# Mutating a minibinder against a MarR family regulator

A tryptophan stands out at one end of this site on a MarR family DNA-binding transcriptional regulator from Actinomycetes, with two arginines nearby.

Target sequence: MTSEDPGYDSDEVDALVASWSRERPDVDVSSLEIWSRVWRLSQILSGVRAGAYQEHDLAVWEFDVLSALRKLGLPYRASVGQLMRDNHVTSGTMTNRVDRLAERQFVRRRPDPHDRRSVLVELTAAGRERVDGALSSLARAEARMLAGIDEADRRVLQDRLRALLASQDGDE

Starting 67-residue minibinder: NKLDVYAFFDLKSLLDEAEADGDEEAARALRREIEALAARNPLIREAWEKGEGNPEYFRRLNEWVDQ

Co-folded model of the target and the binder:
Amino acid sequence: MTSEDPGYDSDEVDALVASWSRERPDVDVSSLEIWSRVWRLSQILSGVRAGAYQEHDLAVWEFDVLSALRKLGLPYRASVGQLMRDNHVTSGTMTNRVDRLAERQFVRRRPDPHDRRSVLVELTAAGRERVDGALSSLARAEARMLAGIDEADRRVLQDRLRALLASQDGDE
Amino acid sequence: NKLDVYAFFDLKSLLDEAEADGDEEAARALRREIEALAARNPLIREAWEKGEGNPEYFRRLNEWVDQ
């Protein structure tokens, strides 16, 4: 199978690379084979994930807060400061988001027994049920996206993406 | 088409965030973009108009995409 067999499993990135190779034969555009596909898949995945949460009447920002609490384990509590860092938002933004989630009864505020002037945010049973359902729908949607790639190739892909990601973090 | 559904959910996510953050100018612009998609696709229009609090409309979009 050569790259010159255009009728076999070609996609929009194959067309993009062919066009640039023709218009700029002086430039090695082979990296587009990887990065153009990563870019397009990232955009599709953003929509797929948002759609999975909407099946459970959750906005993406709601899932982000609830999942931050859920992944901590019992008793699913965190300070506003911890939530701010995990979600990368300001104090005012997180306080407002906690208020809105409390109105939906997905979280509640609890006094900190070790500091009476601070409060902890705790995931409720209703909030846990909601975020667990959304995570299950997300996992199914992502599994469907991978259905055409067998287990061996998925493992290779995982390893290469891990290496690429690690090479970016090494510059910190 | 299927790409419009993905775009709709992505724009909806951005709108939800803008509304949560009180960014009214961004919210208005995002609603305008969503309405353009809705004009082109009856299933998107139905989800946009009826889906808030009624997640079955969003599930129908996802099922359509998965065909």
């Amino acid at each position: 199978m050569t790259s010159e067999d255009p009728g076999y499993d070609s996609d929009e990135v194959d067309a993009l690379v062919a066009s640039w190779s023709r218009e700029r034969p002086d430039v090695d555009v082979s990296s587009l084979e990887i990065w153009s596909r990563v870019w397009r898949l990232s955009q599709i995945l953003s929509g797929v994930r948002a759609g999975a949460y909407q099946e459970h009447d959750l906005a993406v920002w709601e899932f982000d807060v609830l999942s931050a609490l859920r992944k901590l384990g019992l008793p699913y509590r965190a300070s506003v400061g911890q939530l701010m860092r995990d979600n990368h938002v300001t104090s005012g933004t997180m306080t407002n988001r906690v208020d809105r989630l409390a109105e939906r009864q997905f979280v509640r505020r609890r006094p900190d027994p070790h500091d009476r002037r601070s409060v902890l945010v705790e995931l409720t049973a209703a909030g846990r049920e909601r975020v667990d359902g959304a995570l299950s729908s997300l996992a199914r949607a992502e599994a469907r996206m991978l259905a055409g790639i067998d287990e061996a190739d998925r493992r290779v892909l995982q390893d290469r993406l891990r290496a690429l990601l690690a090479s970016q973090d090494g510059d910190e | 088409n299927k790409l419009d559904v993905y775009a709709f959910f992505d724009l909806k996510s951005l709108l939800d965030e803008a509304e949560a953050d009180g960014d009214e100018e961004a919210a208005r612009a995002l609603r305008r973009e969503i309405e353009a998609l809705a004009a082109r696709n009856p299933l998107i229009r139905e989800a946009w108009e009826k889906g808030e609090g009624n997640p079955e409309y969003f599930r129908r979009l996802n099922e359509w995409v998965d065909q």

The binder's first helix ran from target I44 and V48 to that tryptophan, W61, while its fourth helix faced target Q54, E55 and R144. All structures and binding outcomes here were computed, and none was measured. Mutations always refer to the binder, and each mutant was compared with the parent sequence, meaning the best design up to that point.

## F9->N and D66->W

Bearing F9->N and D66->W, the binder was predicted to bind far less strongly. Binder F9 had covered target G47, A50, G51 and Q54, and binder D66 had paired with target R144. Glycines leave a flat helix surface that suits a ring, but the mutant could not be placed reliably enough to show which loss mattered.

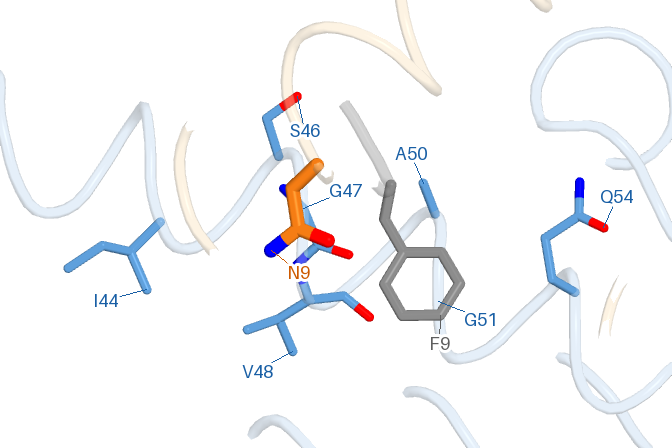
F9->N overlaid on the parent's pose, old side chain gray and new orange, with target residues including G47, A50 and G51 in blue. The close-ups each come from a single predicted structure, whose polar contacts are dashed; the text counts only contacts that most of the models share.

## F9->N, D16->T and N62->H

Honestly, the F9->N, D16->T and N62->H mutant looked like a big step backward in the prediction. Besides the ring, it replaced binder D16 and N62, which had hydrogen-bonded to target Q54, G51 and E55. No dependable model emerged to separate the effects.

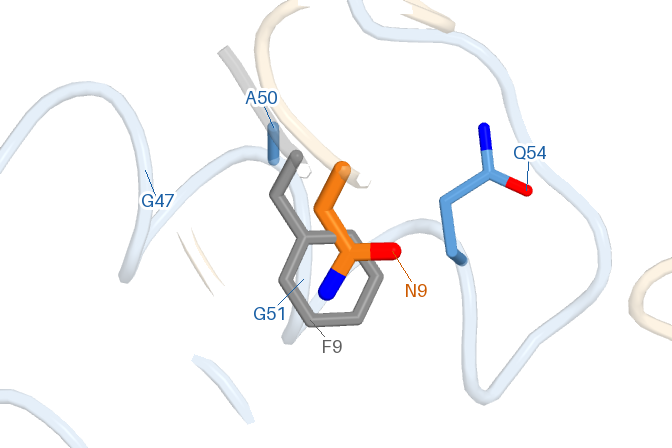
F9->N overlaid on the parent's pose beside target G47, A50, G51 and Q54.

## A20->G and D66->S

With A20->G and D66->S present, the binder's hold was expected to loosen. Glycine lost alanine's packing on target W61, and serine made a hydrogen bond to target R144 in place of a salt bridge. Binder E17 and D21 also lost their salt bridges to target R97, perhaps because glycine made the helix less stable.

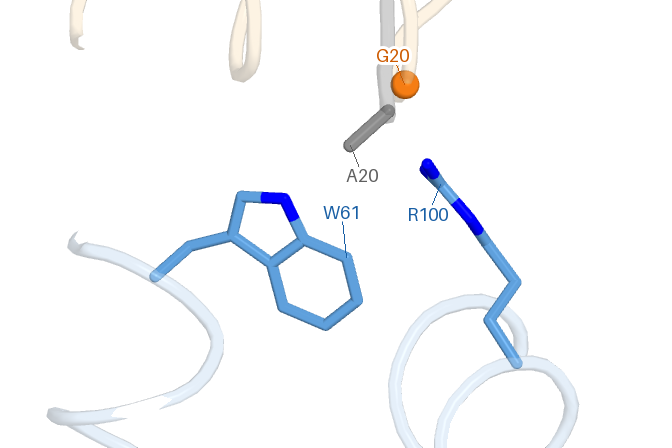
A20->G beside target W61 and R100.

## E19->Y, R59->E and D66->E

Carrying E19->Y, R59->E and D66->E, the binder had much weaker computed binding. Binder R59 had rested on target E55, so glutamate there may have been repelled, although the modelled complex was too uncertain to check.

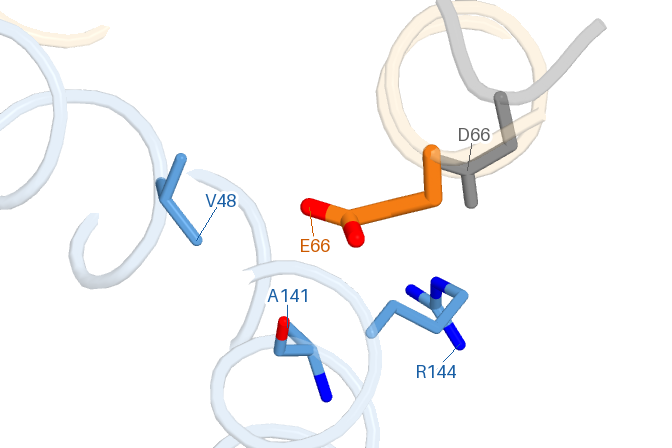
D66->E overlaid on the parent's pose near target V48, A141 and R144.

## D10->T and F58->Y

The D10->T and F58->Y mutant looked like an improvement in predicted binding. Threonine kept the hydrogen bond to target S46 and added one to the backbone of target G47, while tyrosine lay against target Q54 as phenylalanine had. The extra bond was a plausible cause, though not an isolated one. Both mutations entered the parent sequence.

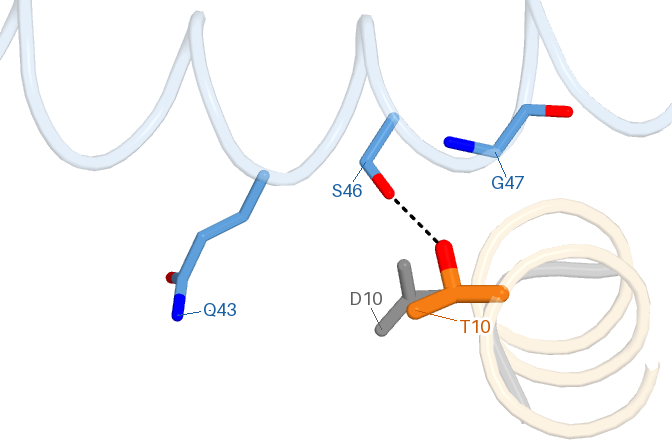
D10->T beside target Q43, S46 and G47.

## D16->S, N62->R and D66->R

Once D16->S, N62->R and D66->R were in, the modelled hold loosened. Serine hydrogen-bonded to target W61 instead of Q54. Binder R62 traded asparagine's hydrogen bonds for packing and a salt bridge with target E55, but both new arginines sat near target R144, where repulsion may have outweighed that gain.

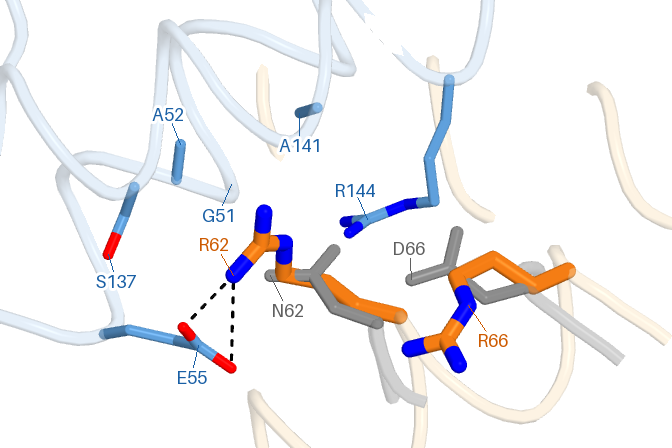
N62->R and D66->R near target G51, E55 and R144.

## A20->V and V65->A

Bearing A20->V and V65->A, the binder was predicted to bind far more strongly. Valine kept the contact with target W61 and also reached target R97, whose long side chain offers nonpolar surface. Binder N62 gained packing on target G51. Binder position 65 made no consistent contact either way, so valine seemed the likelier contributor. Both mutations were carried forward.

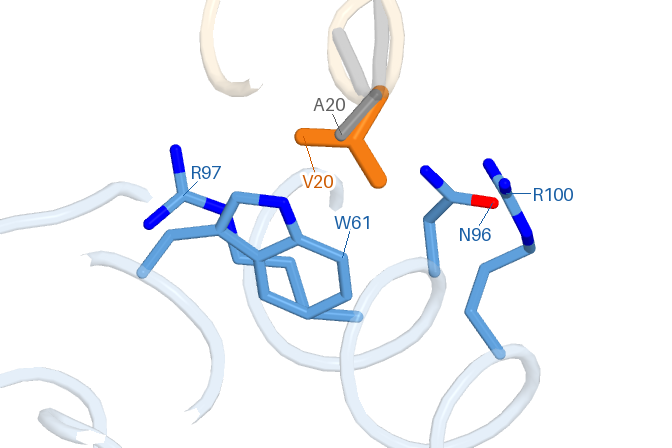
A20->V among target W61, N96, R97 and R100.

## T10->Y, Y58->F and N62->F

Frankly, the T10->Y, Y58->F and N62->F mutant looked like a step backward in the model. Binder F62 touched target V48, G51, A52, E55 and A141, but the hydrogen bonds from binder positions 10 and 62 disappeared, as did binder D16's to target Q54. Broader packing apparently did not compensate.

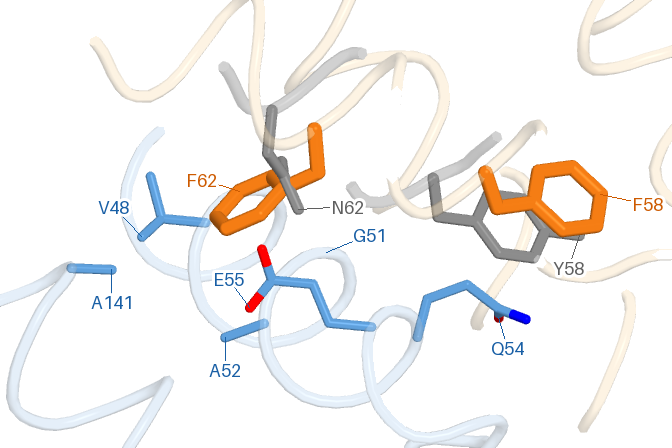
N62->F and Y58->F near target V48, G51, Q54 and E55.

## K12->S and R59->N

With K12->S and R59->N present, the hold was expected to loosen sharply. Binder K12 had only grazed target Q54. Asparagine still touched target E55 but lacked arginine's hydrogen bond to its backbone, probably for want of reach. Binder D16 and E17 also lost their bonds to target Q54 and R97, respectively.

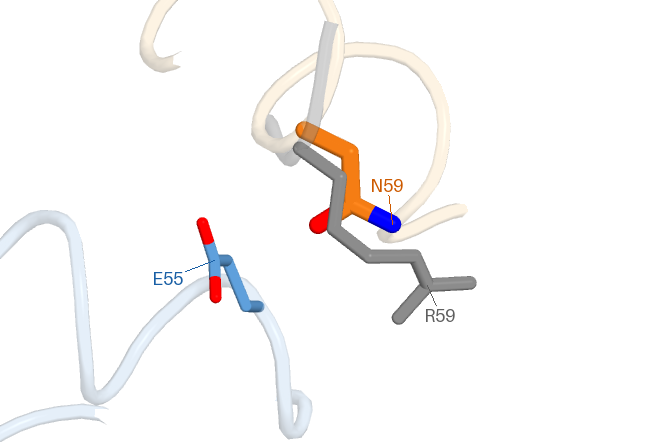
R59->N beside target E55.

## R59->N and N62->M

Carrying R59->N and N62->M, the binder bound far less strongly in the prediction. Both new side chains touched target E55, yet the hydrogen bonds from these positions to target E55 and G51 were gone. Contact alone seemed insufficient on this polar patch.

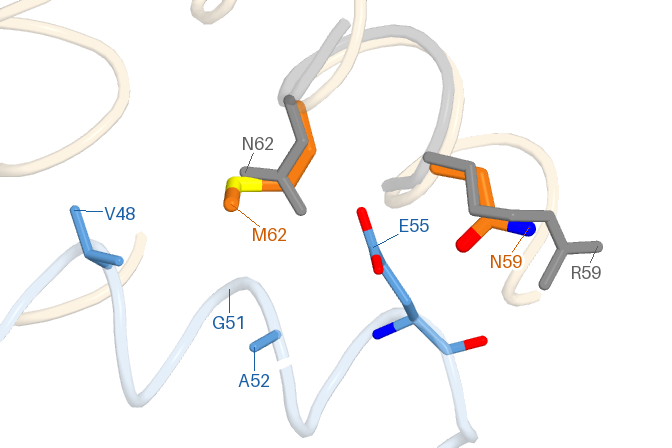
N62->M and R59->N near target V48, G51, A52 and E55.

## S13->G, L30->A and E52->Q

Honestly, the S13->G, L30->A and E52->Q mutant looked like a predicted improvement. Binder E52, in a loop, had sat near target D57, so neutral glutamine plausibly relieved repulsion. Glycine only brushed target V60, where serine had packed, and binder position 30 in the second helix stayed off the interface, so contacts suggested no benefit from either. All three joined the parent sequence.

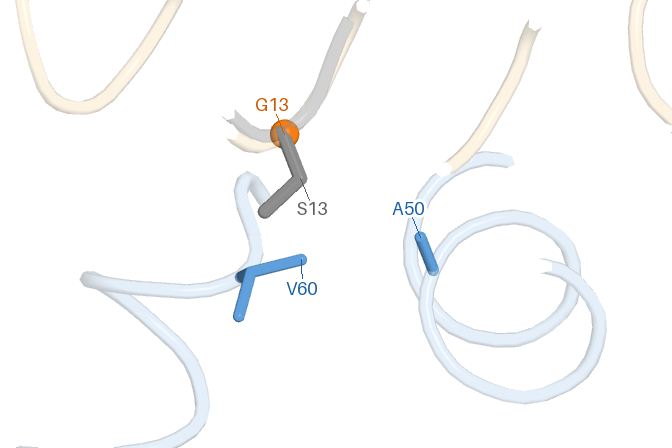
S13->G beside target A50 and V60.

## T10->Y, V20->A and D66->R

Given T10->Y, V20->A and D66->R, the computed hold loosened. Tyrosine lost the hydrogen bonds to target S46 and G47, alanine retained only target W61, and arginine replaced a salt bridge with like charge beside target R144. Any of these could have contributed.

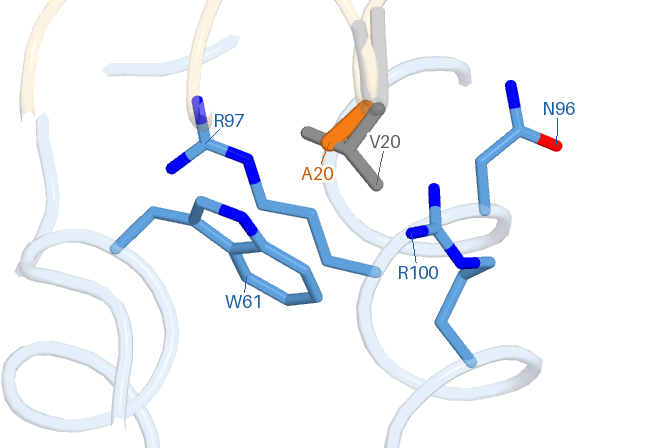
V20->A among target W61, N96, R97 and R100.

## D21->E and N62->D

Bearing D21->E and N62->D, the binder had far lower predicted affinity. Glutamate preserved the salt bridge to target R97, which made aspartate the main suspect. It has asparagine's shape but lacks the amide donor, and it lost the bonds to target G51 and E55 while placing negative charge beside the latter.

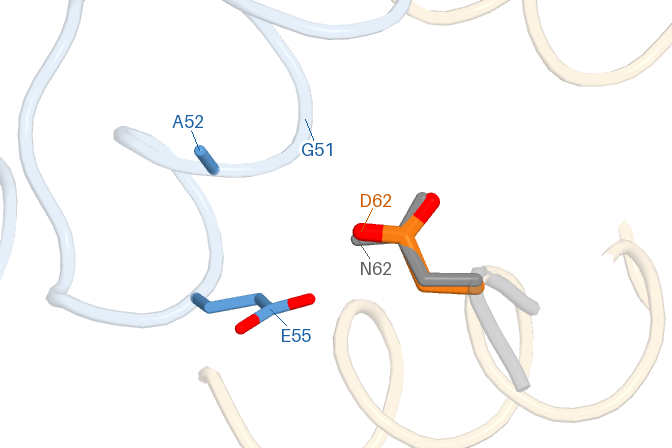
N62->D beside target G51, A52 and E55.

## V20->A and Y58->F

The V20->A and Y58->F mutant looked like a step backward in modelled binding. Alanine kept target W61 and N96 but no longer packed against target R97 and R100, while phenylalanine still met target Q54. This pointed toward valine's extra bulk without excluding a role for the tyrosine hydroxyl.

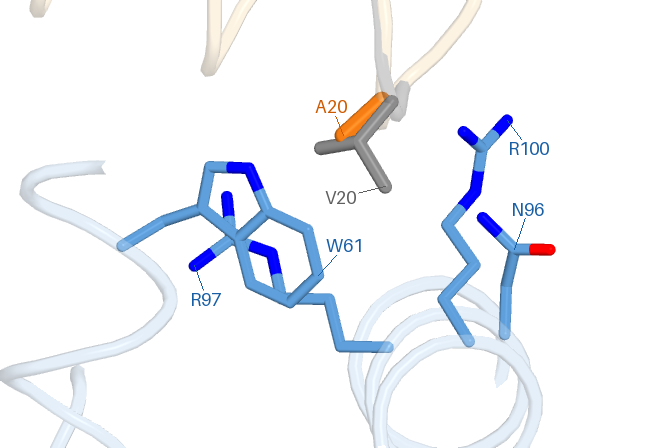
V20->A facing target W61, N96, R97 and R100.

## V20->F, Y58->F and R59->M

With V20->F, Y58->F and R59->M in place, the predicted hold loosened greatly. Binder F20 touched the same target residues as valine but lost its backbone hydrogen bond to target N96, possibly through crowding. Methionine, having no side-chain donor, lost arginine's bond to the backbone of target E55.

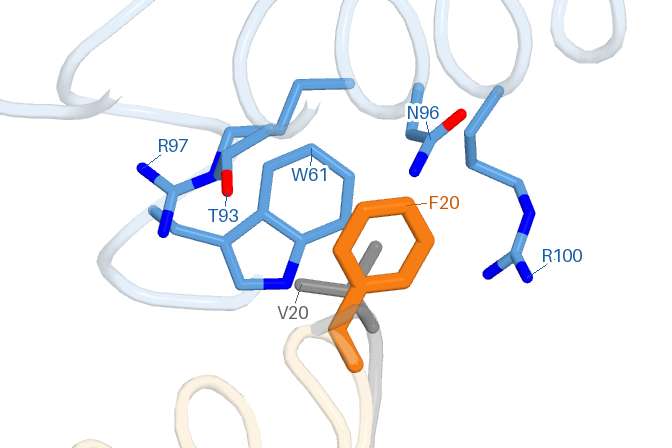
V20->F among target W61, T93, N96, R97 and R100.

## P55->N and Y58->N

Carrying P55->N and Y58->N, the binder was expected to bind much less strongly. The contacts did not explain this: packing on target E55 and Q54 persisted, and binder N55 even added a hydrogen bond. Losing the proline and the aromatic ring might have destabilized the fourth helix.

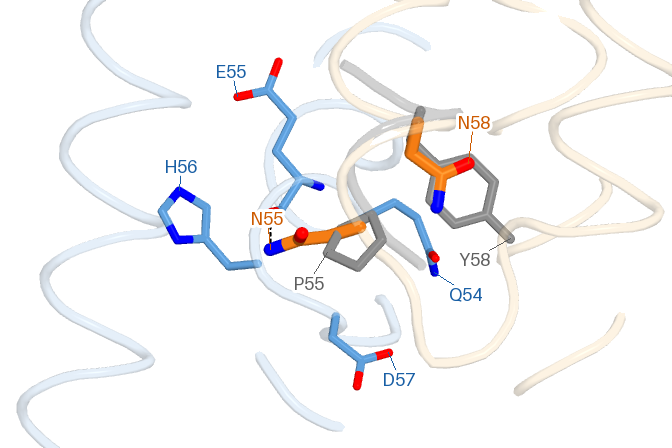
P55->N and Y58->N near target Q54, E55, H56 and D57.

## Y6->Q and Y58->E

Frankly, the Y6->Q and Y58->E mutant looked like a large computed setback. Binder Y6 had covered hydrophobic target I44 and V48, and binder Y58 had leaned on target Q54. Flexible polar side chains probably replaced those rings poorly, though no trustworthy binding arrangement was found.

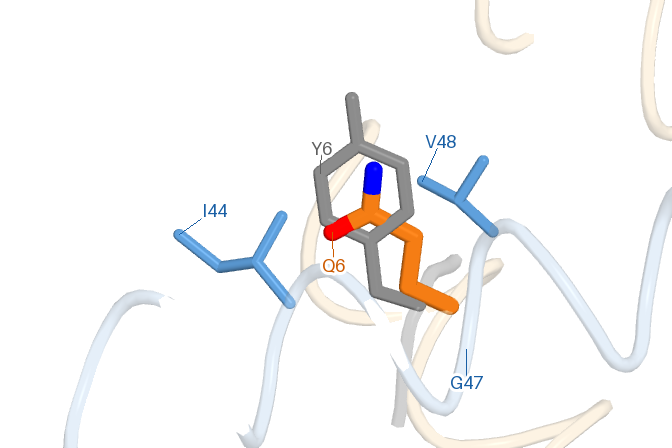
Y6->Q beside target I44, G47 and V48.

## F9->D, D21->Q and R59->L

Once F9->D, D21->Q and R59->L were in, the modelled hold loosened drastically. The mutations put a charge where a ring had covered the target's glycines, neutralized a partner of target R97 and removed a donor to target E55. The mutant's position was uncertain, leaving the cause unresolved.

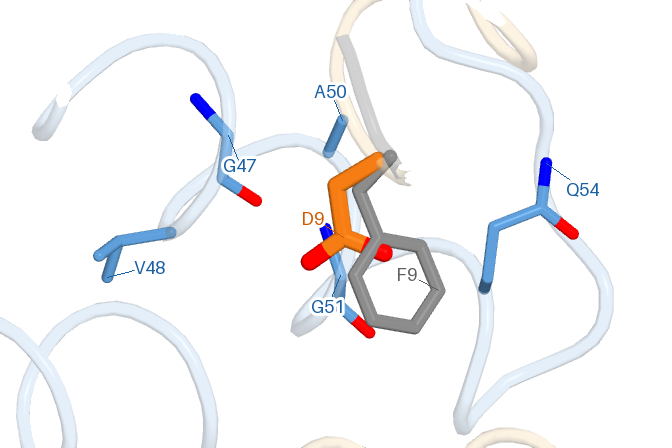
F9->D overlaid on the parent's pose beside target G47, A50, G51 and Q54.

## The resulting design and what the target wants

The best design combined D10->T, S13->G, A20->V, L30->A, E52->Q, F58->Y and V65->A. It was predicted to bind far better than the start, with a confidently modelled interface.

Final sequence: NKLDVYAFFTLKGLLDEAEVDGDEEAARAARREIEALAARNPLIREAWEKGQGNPEYYRRLNEWADQ

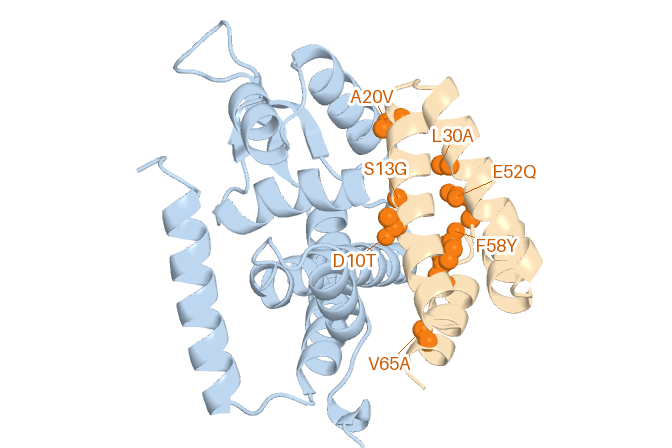
The final complex, with the target pale blue, the binder pale orange and side chains that differ from the start as orange spheres.

Every mutant combined mutations, so preferences at single positions remain inferences. On the binder's first helix, the predictions favored aromatic rings at 6 and 9, covering target I44 and V48 and the flat surface around target G47 and G51. They favored a small hydrogen-bonding threonine at binder position 10, and a medium-sized hydrophobic valine at 20 against target W61, R97 and R100. Binder D16 bonded to target Q54, and acids at binder positions 17 and 21 paired with target R97.

On the fourth helix, they favored keeping binder P55 and an aromatic residue at 58, with the donors R59 and N62 facing target E55 and G51, and binder D66 opposite target R144.

The predictions argued against replacing the interface rings with polar side chains, shrinking or greatly enlarging binder V20, and trading hydrogen bonds for bulk. They also favored avoiding like charges, keeping acids away from target E55 and D57 and arginines away from target R144.